# Side-chain swaps in a minibinder against a phage ABA sandwich domain-containing protein

The target was a phage ABA sandwich domain-containing protein.

Target sequence: MIHLIDRLHDAKETLAPVQSRYRVVFEDPAHPDVPACVLVPDPNWLACALAGGILPPVETYIRDREIEERFMAEHPGETFRWSEHGGASHPYADPIPAMTEEEAIEYLIQKDIPPRVWRDYRGNRCILRIVPVELVPSDRSFRNAWRVAQDIEEEMAA

Starting binder sequence: QYTRYIEITLEARRSEDDPDYYEVTVTVTEYFDDDPDYYYTKEIVLLVPGGGDDPDDVFNDEFFEDLEYILEYTLLSSEIV

A model of the two together, with the target as the first chain:
Amino acid sequence: MIHLIDRLHDAKETLAPVQSRYRVVFEDPAHPDVPACVLVPDPNWLACALAGGILPPVETYIRDREIEERFMAEHPGETFRWSEHGGASHPYADPIPAMTEEEAIEYLIQKDIPPRVWRDYRGNRCILRIVPVELVPSDRSFRNAWRVAQDIEEEMAA
Amino acid sequence: QYTRYIEITLEARRSEDDPDYYEVTVTVTEYFDDDPDYYYTKEIVLLVPGGGDDPDDVFNDEFFEDLEYILEYTLLSSEIV
Repeated sequence: MIHLIDRLHDAKETLAPVQSRYRVVFEDPAHPDVPACVLVPDPNWLACALAGGILPPVETYIRDREIEERFMAEHPGETFRWSEHGGASHPYADPIPAMTEEEAIEYLIQKDIPPRVWRDYRGNRCILRIVPVELVPSDRSFRNAWRVAQDIEEEMAA
Repeated sequence: QYTRYIEITLEARRSEDDPDYYEVTVTVTEYFDDDPDYYYTKEIVLLVPGGGDDPDDVFNDEFFEDLEYILEYTLLSSEIV
């Protein structure tokens, strides 16, 4: 079995970084006065995601109660090694196969954006959009006014 | 601006499944600027070869070099701006 550390060493030596065609724009309902945030995928990580056979299942990062509960609900009756901190742990999990770039973005959303943003959370605005990189303005003169809308192109063009 | 604090925690223990390895739990907790009660935690378990008596001996220069790859390529694999 080739462990994650060894797979990452090999990937670093053999893969060229890949710039994402996408950004994730979102607002955090816990901070309504903060303008829209932009998630930028790491190019080295994306290269690994597209190549496949390197990254673990996204569930291996589980230490959020809502994600842990969803993971367990999706895998009923399966036996998992549980860490002493609770939740599911898969130190021997097989690497996942190659992802499309769109699948890789969904993986990053689950891993790197707090669940309160991408889950339907009552009492908060859950606003998240995956957009082509070209729709994110390079002119940051009005950065503090950026908001996510149903028609993101109109809002981002301001 | 949207500001995050990131805390990294390391814990080593012997692997229950492979006595030649230690399981090193790398935990990242992200806090958001104005809400100390609003955070989320992610972690990964690494299998690190270990033959010594003290699991904490795995925290050497080689381990921290590997940790850099783990952080860059898995736990901290995007930027929020």

All structures and binding effects were computed rather than measured, and may be mistaken.

## Trial 1: S77A

Binder loop residue Ser77 paired backbones with target Asp42, rested on Trp45 and hydrogen-bonded to Lys111. When S77A was introduced, predicted binding held steady, and the starting design stayed in place. Alanine kept the Asp42 and Trp45 contacts, suggesting that the bond to Lys111 was dispensable.

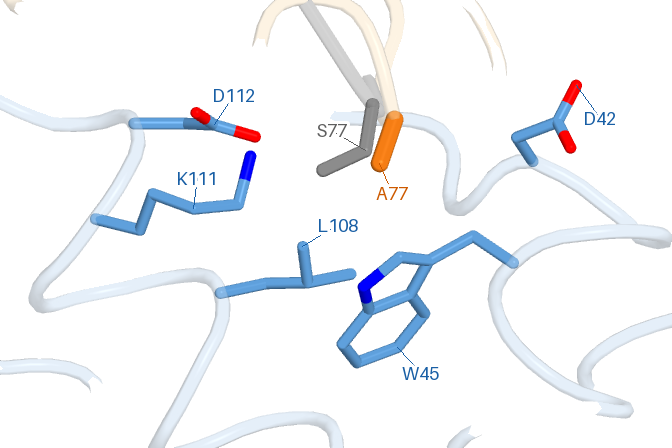
S77A, with the old side chain gray, the new one orange, and target Asp42, Trp45 and Lys111 blue. The close-ups each come from a single predicted structure, whose polar contacts are dashed; the description keeps to bonds found in a majority of the models.

## Trial 2: S78T

The binder's neighboring Ser78 touched target Leu39 and Leu108 and hydrogen-bonded to Asp112. The computed binding call for S78T was essentially unchanged, so serine stayed. Threonine preserved these contacts, probably because it also offers a small hydroxyl side chain.

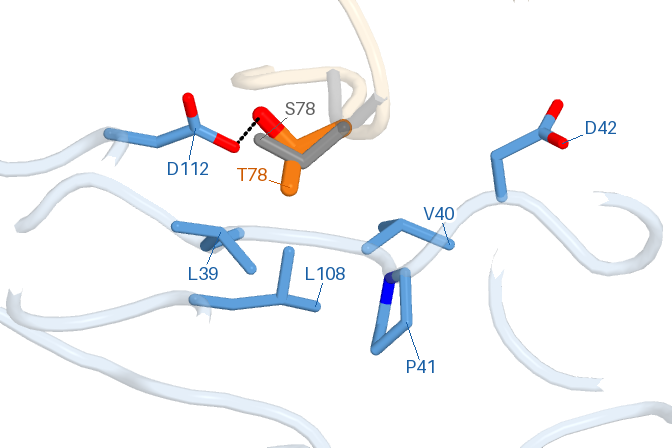
S78T beside target Leu39, Leu108 and Asp112.

## Trial 3: S15H

Ser15, in a binder loop, only grazed target Tyr92. The S15H variant was predicted to bind about as strongly and was set aside. Histidine lay against Tyr92 and hydrogen-bonded to it, apparently with little net benefit.

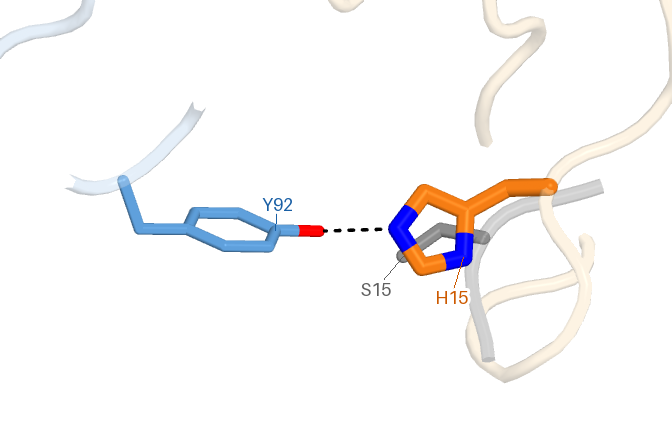
S15H beside target Tyr92.

## Trial 4: I44E

Ile44, on the binder's third strand, contacted target Leu4 and Tyr61. With I44E introduced, modelled binding stayed level, and the swap was dropped. Glutamate reached the same residues and hydrogen-bonded to Tyr61, perhaps offsetting the cost of placing a charge against nonpolar surface.

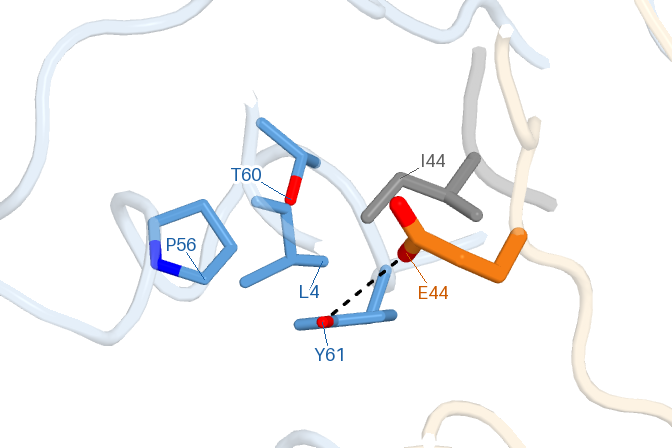
I44E near target Leu4 and Tyr61.

## Trial 5: T25Y/E43D/L47K/T74L

On the binder's strands, Thr25 grazed target His85, Glu43 paired backbones with target Tyr61 and salt-bridged Arg63, and Leu47 touched target His3, Pro91 and Tyr92. Binder loop residue Thr74 met target Tyr61 and Lys111. The computed call was weaker binding than the best design so far, and the set was discarded.

Binder Tyr25 and Asp43 now met target Trp82 instead of their old partners. Binder Lys47 retained only target Tyr92, while binder Leu74 added target Leu4. The shorter aspartate's lost pairing may have mattered, but no swap was tested alone.

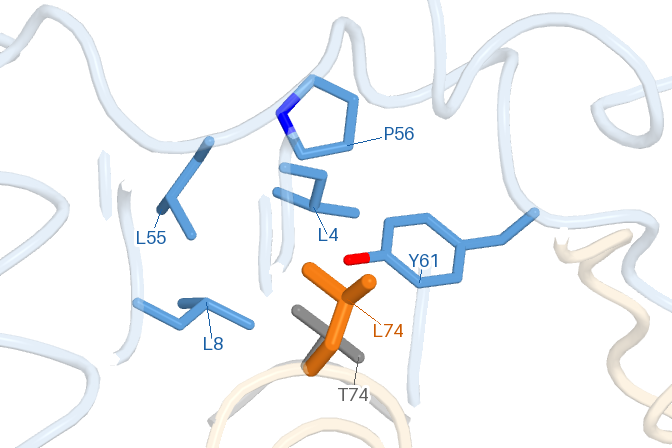
T74L near target Leu4 and Tyr61.

## Trial 6: Y2D

Near the binder's N-terminus, Tyr2 leaned on target Val34 and Cys37. The Y2D variant was expected to bind about as well and was not kept. Aspartate found no lasting partner, so the ring's packing probably contributed little.

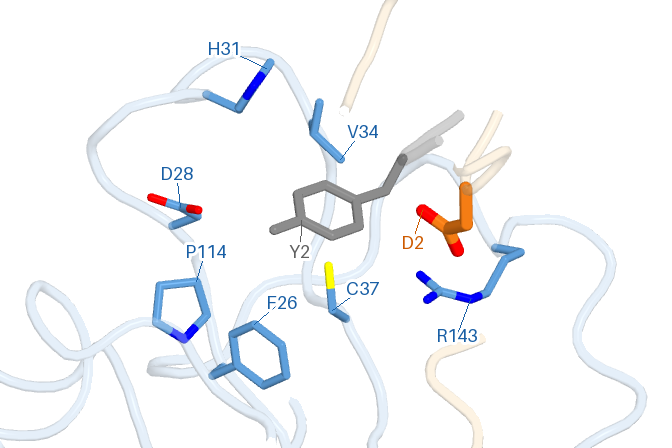
Y2D near target Val34 and Cys37.

## Trial 7: I80V

Ile80, in the binder's tail, sat against target Phe26, Cys37 and Leu39. When I80V was introduced, predicted binding hardly moved, and isoleucine stayed. The shorter valine reached only Cys37, suggesting that this hydrophobic patch did not need full coverage.

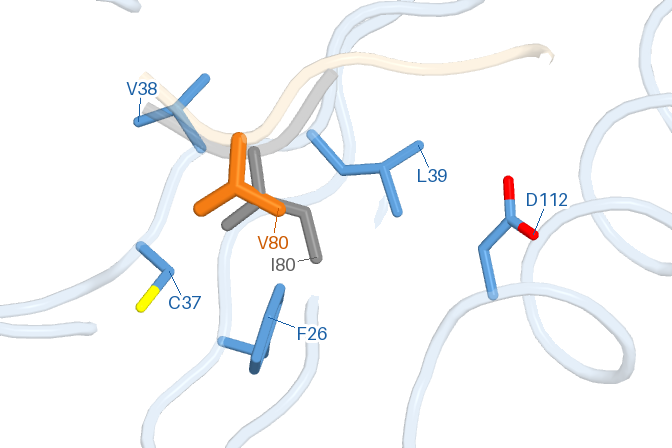
I80V beside target Phe26, Cys37 and Leu39.

## Trial 8: Y2F

This swap removed the hydroxyl from binder Tyr2, which touched target Val34 and Cys37. The modelled binding call was unchanged, so Y2F was left out. Phenylalanine retained only Val34, again consistent with an undemanding position.

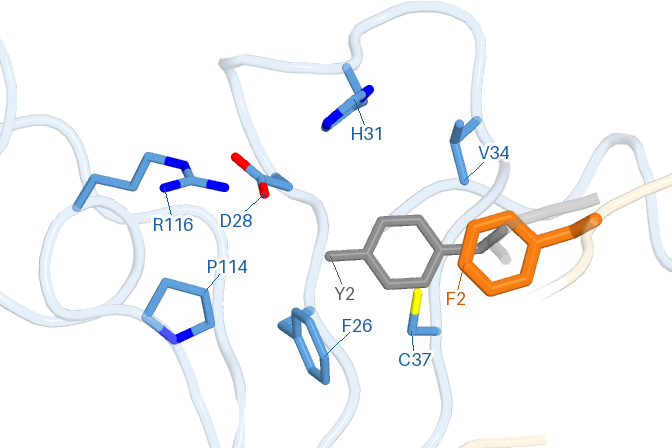
Y2F near target Val34 and Cys37.

## Trial 9: L75N

Leu75, in the loop after the binder's helix, lay against target Tyr61. The L75N variant was predicted to bind less strongly and was rejected. The complex could not be modelled reliably, leaving the new contacts unknown. A polar amide plausibly made a poor substitute for leucine against an aromatic ring.

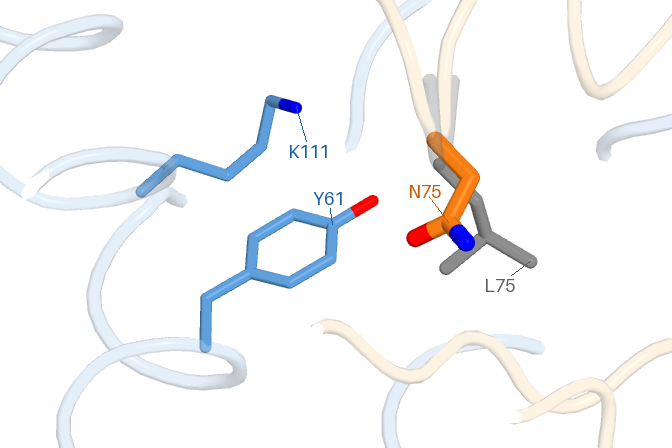
L75N with target Tyr61 and Lys111.

## Trial 10: D17W

Binder loop residue Asp17 formed a salt bridge with target Arg81. With D17W in place, computed binding held steady, and aspartate was retained. Tryptophan settled against target His90 instead, so either the bridge mattered little or the packing compensated.

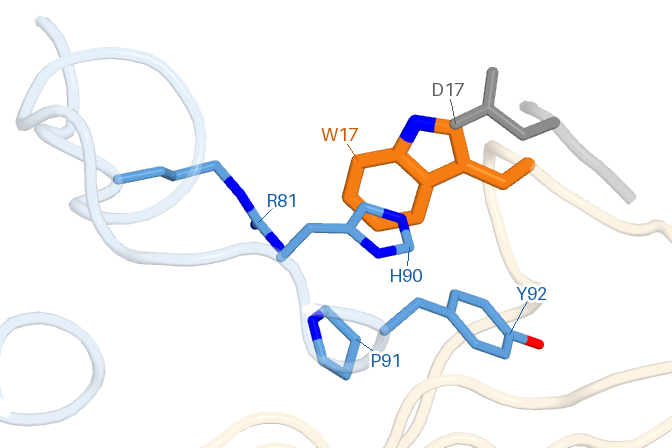
D17W near target Arg81 and His90.

## Trial 11: D17E

This swap lengthened binder Asp17, the partner of target Arg81, while preserving its charge. The predicted call was no real change, and D17E was not adopted. Glutamate left Arg81 for target Tyr92, further suggesting that the bridge was replaceable.

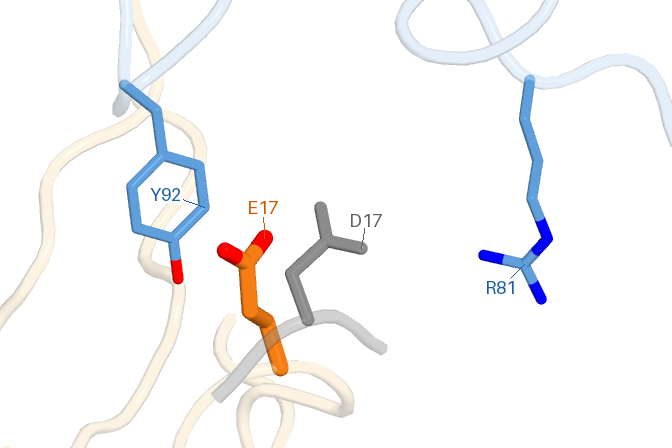
D17E near target Arg81 and Tyr92.

## Trial 12: Y21H/K42E/L75R/I80T

On the binder's strands, Tyr21 touched target His3, and Lys42 salt-bridged target Asp112 near Lys111. Binder Leu75 met target Tyr61, and binder Ile80 covered target Phe26, Cys37 and Leu39. The combined variant was predicted to bind far less strongly and was discarded.

No dependable bound arrangement emerged. Losing the leucine, already unfavorable in trial 9, may have combined with repulsion between binder Glu42 and target Asp112, but the effects could not be separated.

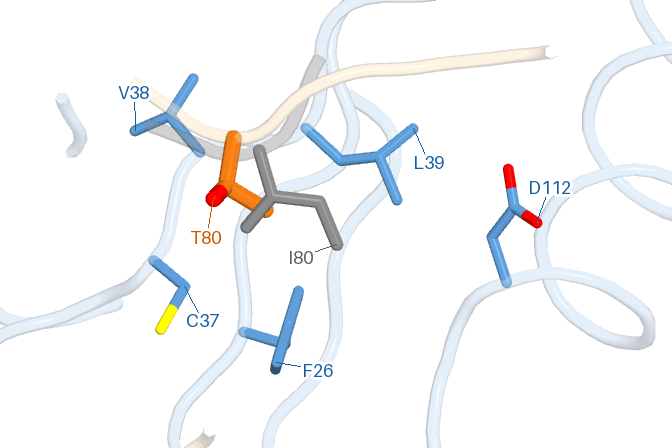
I80T with target Phe26, Cys37 and Leu39.

## Trial 13: Y69L

Tyr69, on the binder's helix, rested on target His9 and Lys12. When Y69L was introduced, predicted binding improved, making this the best design so far. Leucine kept those partners and added target Leu8, so a compact aliphatic group probably fitted this helical face better. Elsewhere, binder Glu43 gained a hydrogen bond to target Ser89.

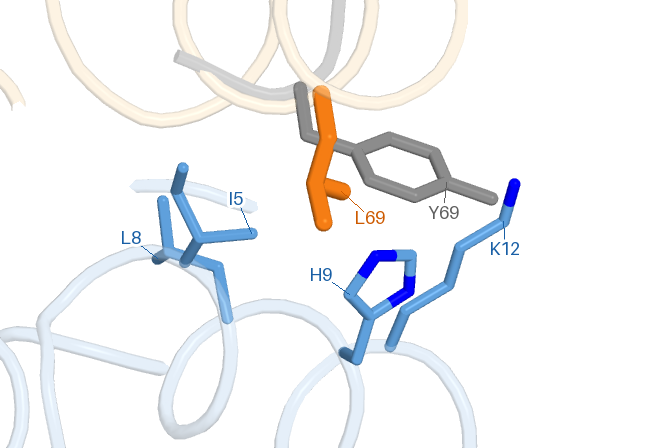
Y69L against target Leu8, His9 and Lys12.

## Trial 14: E16D

In the design now carrying Y69L, binder loop residue Glu16 salt-bridged target Arg81. The computed binding call for E16D was unchanged, and glutamate stayed. The shorter aspartate made no persistent contact, implying that this bridge added little.

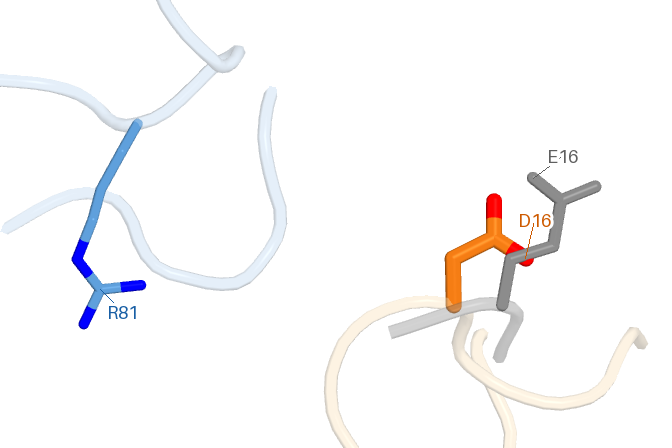
E16D near target Arg81.

## Trial 15: Y73S

Binder helix residue Tyr73 spanned target Leu8, Lys12, Asn44 and Cys48. The Y73S variant was expected to bind more weakly and was dropped. Serine touched only Leu8, probably because it was too small to bridge the target's helices as the ring had.

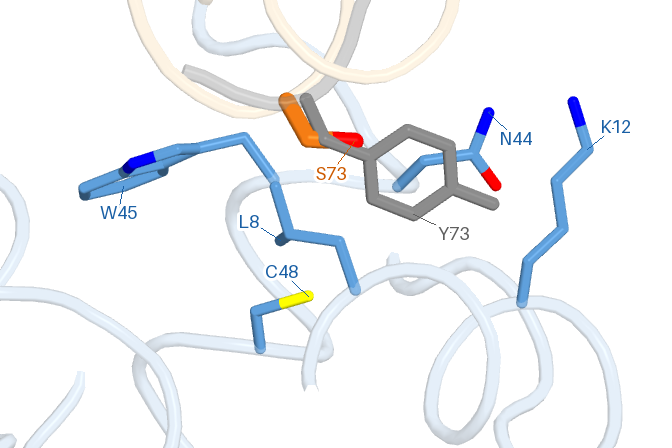
Y73S among target Leu8, Lys12, Asn44 and Cys48.

## Trial 16: S78E

This swap put a charge at binder Ser78, which contacted target Leu39, Leu108 and Asp112. When S78E was introduced, modelled binding stayed level, so it was not carried forward. Glutamate gained a salt bridge to target Lys111 but sat near Asp112, and the attraction and repulsion may have cancelled.

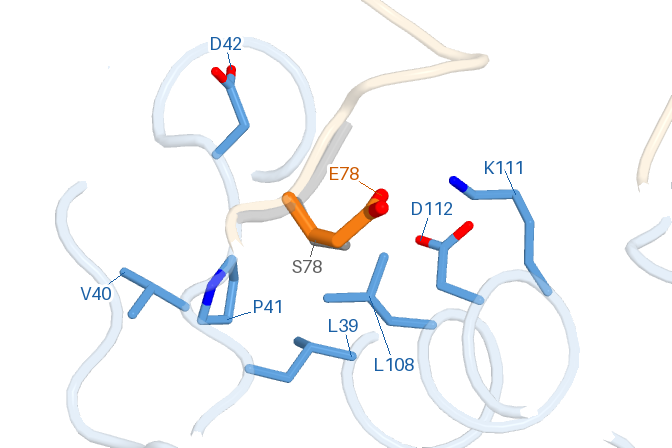
S78E near target Leu39, Lys111 and Asp112.

## Trial 17: I70V

Ile70, on the binder's helix, pressed against target Leu4 and Ile5. The predicted call was improved binding, and I70V joined Y69L in the best design so far. Valine only brushed target Ile5 and Leu8, while distant contacts shifted, with binder Tyr40 regaining target Pro115. The local contacts did not explain the gain.

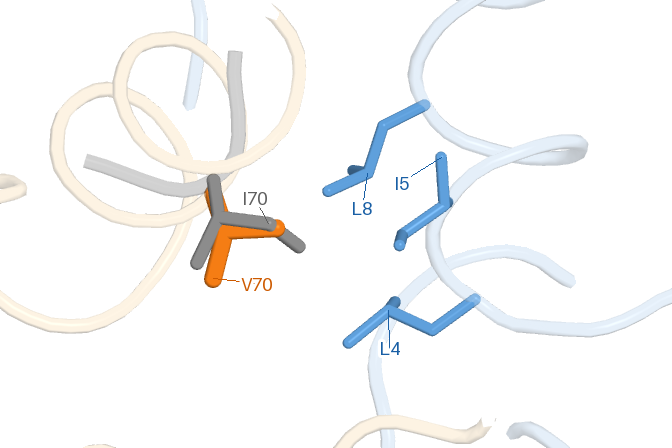
I70V beside target Leu4, Ile5 and Leu8.

## Trial 18: L47H

Leu47, on the binder's third strand, lay among target His3, Pro91 and Tyr92. The L47H variant was predicted to bind about as strongly as the best design so far and was set aside. Histidine kept the same partners, suggesting that leucine itself was not required.

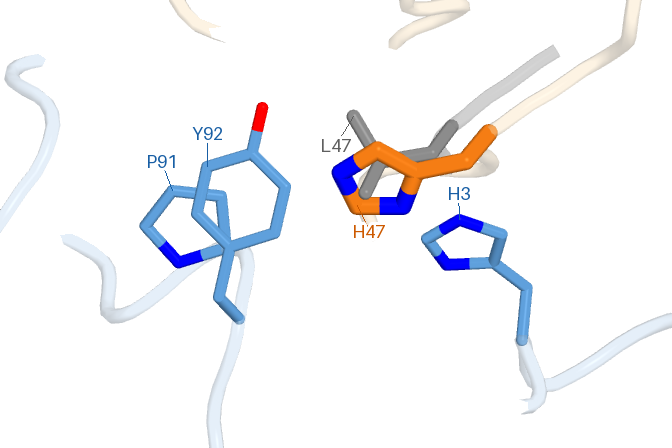
L47H among target His3, Pro91 and Tyr92.

## Trial 19: F32Y/V45T/L47P/S78Q

On the binder's strands, Phe32 touched target His31, Val45 touched target Pro91, and Leu47 met target His3, Pro91 and Tyr92. Binder Ser78 contacted target Leu39, Leu108 and Asp112. When these swaps were introduced together, predicted binding improved, and all were kept.

Binder Tyr32 added target Val34, binder Thr45 added a hydrogen bond to target Ser89, and binder Pro47 preserved leucine's contacts. The tail shifted: binder Gln78 paired backbones with target Val40, while binder Ser77 left target Asp42 and Trp45 for Asp112. The extra packing, threonine's hydroxyl or the new pairing could have helped, but no swap could be credited alone.

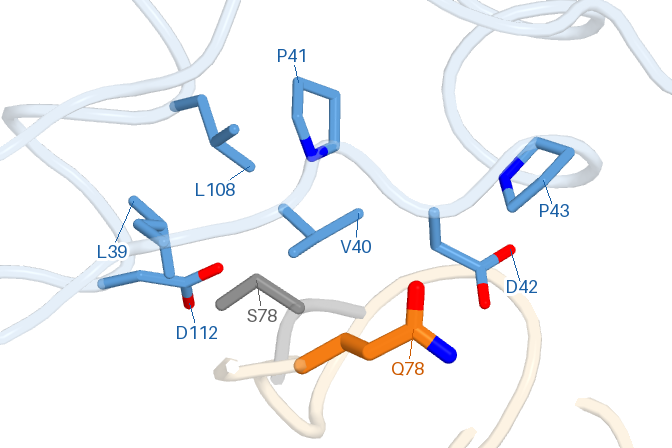
S78Q near target Leu39, Val40 and Asp42.

## The overall best design

The overall best carried F32Y/V45T/L47P/Y69L/I70V/S78Q. It had a confidently modelled interface and was predicted to bind far better than the starting design.

Final binder sequence: QYTRYIEITLEARRSEDDPDYYEVTVTVTEYYDDDPDYYYTKEITLPVPGGGDDPDDVFNDEFFEDLELVLEYTLLSQEIV

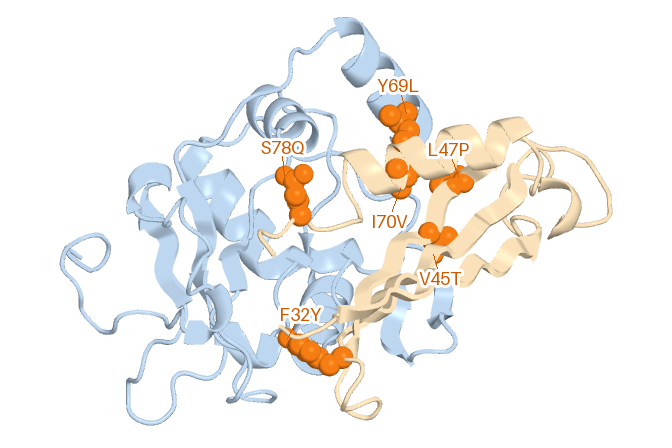
The final complex, with the target pale blue, the binder pale orange and the changed side chains as orange spheres.

## What the predictions favored

The clearest preferences lay in and just after the binder's helix. Facing target Leu8 and its neighbors, the predictions favored leucine over tyrosine at 69, valine over isoleucine at 70, and a large tyrosine ring over serine at 73. At 75 they favored a nonpolar leucine against target Tyr61.

With less direct support, they favored a third strand carrying positive Lys42 opposite target Asp112, negative Glu43 opposite target Arg63, and a hydroxyl at 45 near target Ser89. Binder position 47 accepted varied side chains that still covered target His3, Pro91 and Tyr92. The final tail paired its backbone with target Val38 and Val40.

Single swaps at binder positions 2, 15, 16, 17, 44, 77, 78 and 80 made little predicted difference, even when they added a hydrogen bond or salt bridge. The changes to avoid were a small residue at 73, a polar one at 75 and, more tentatively, combinations that disturbed the charge pairs at 42 and 43.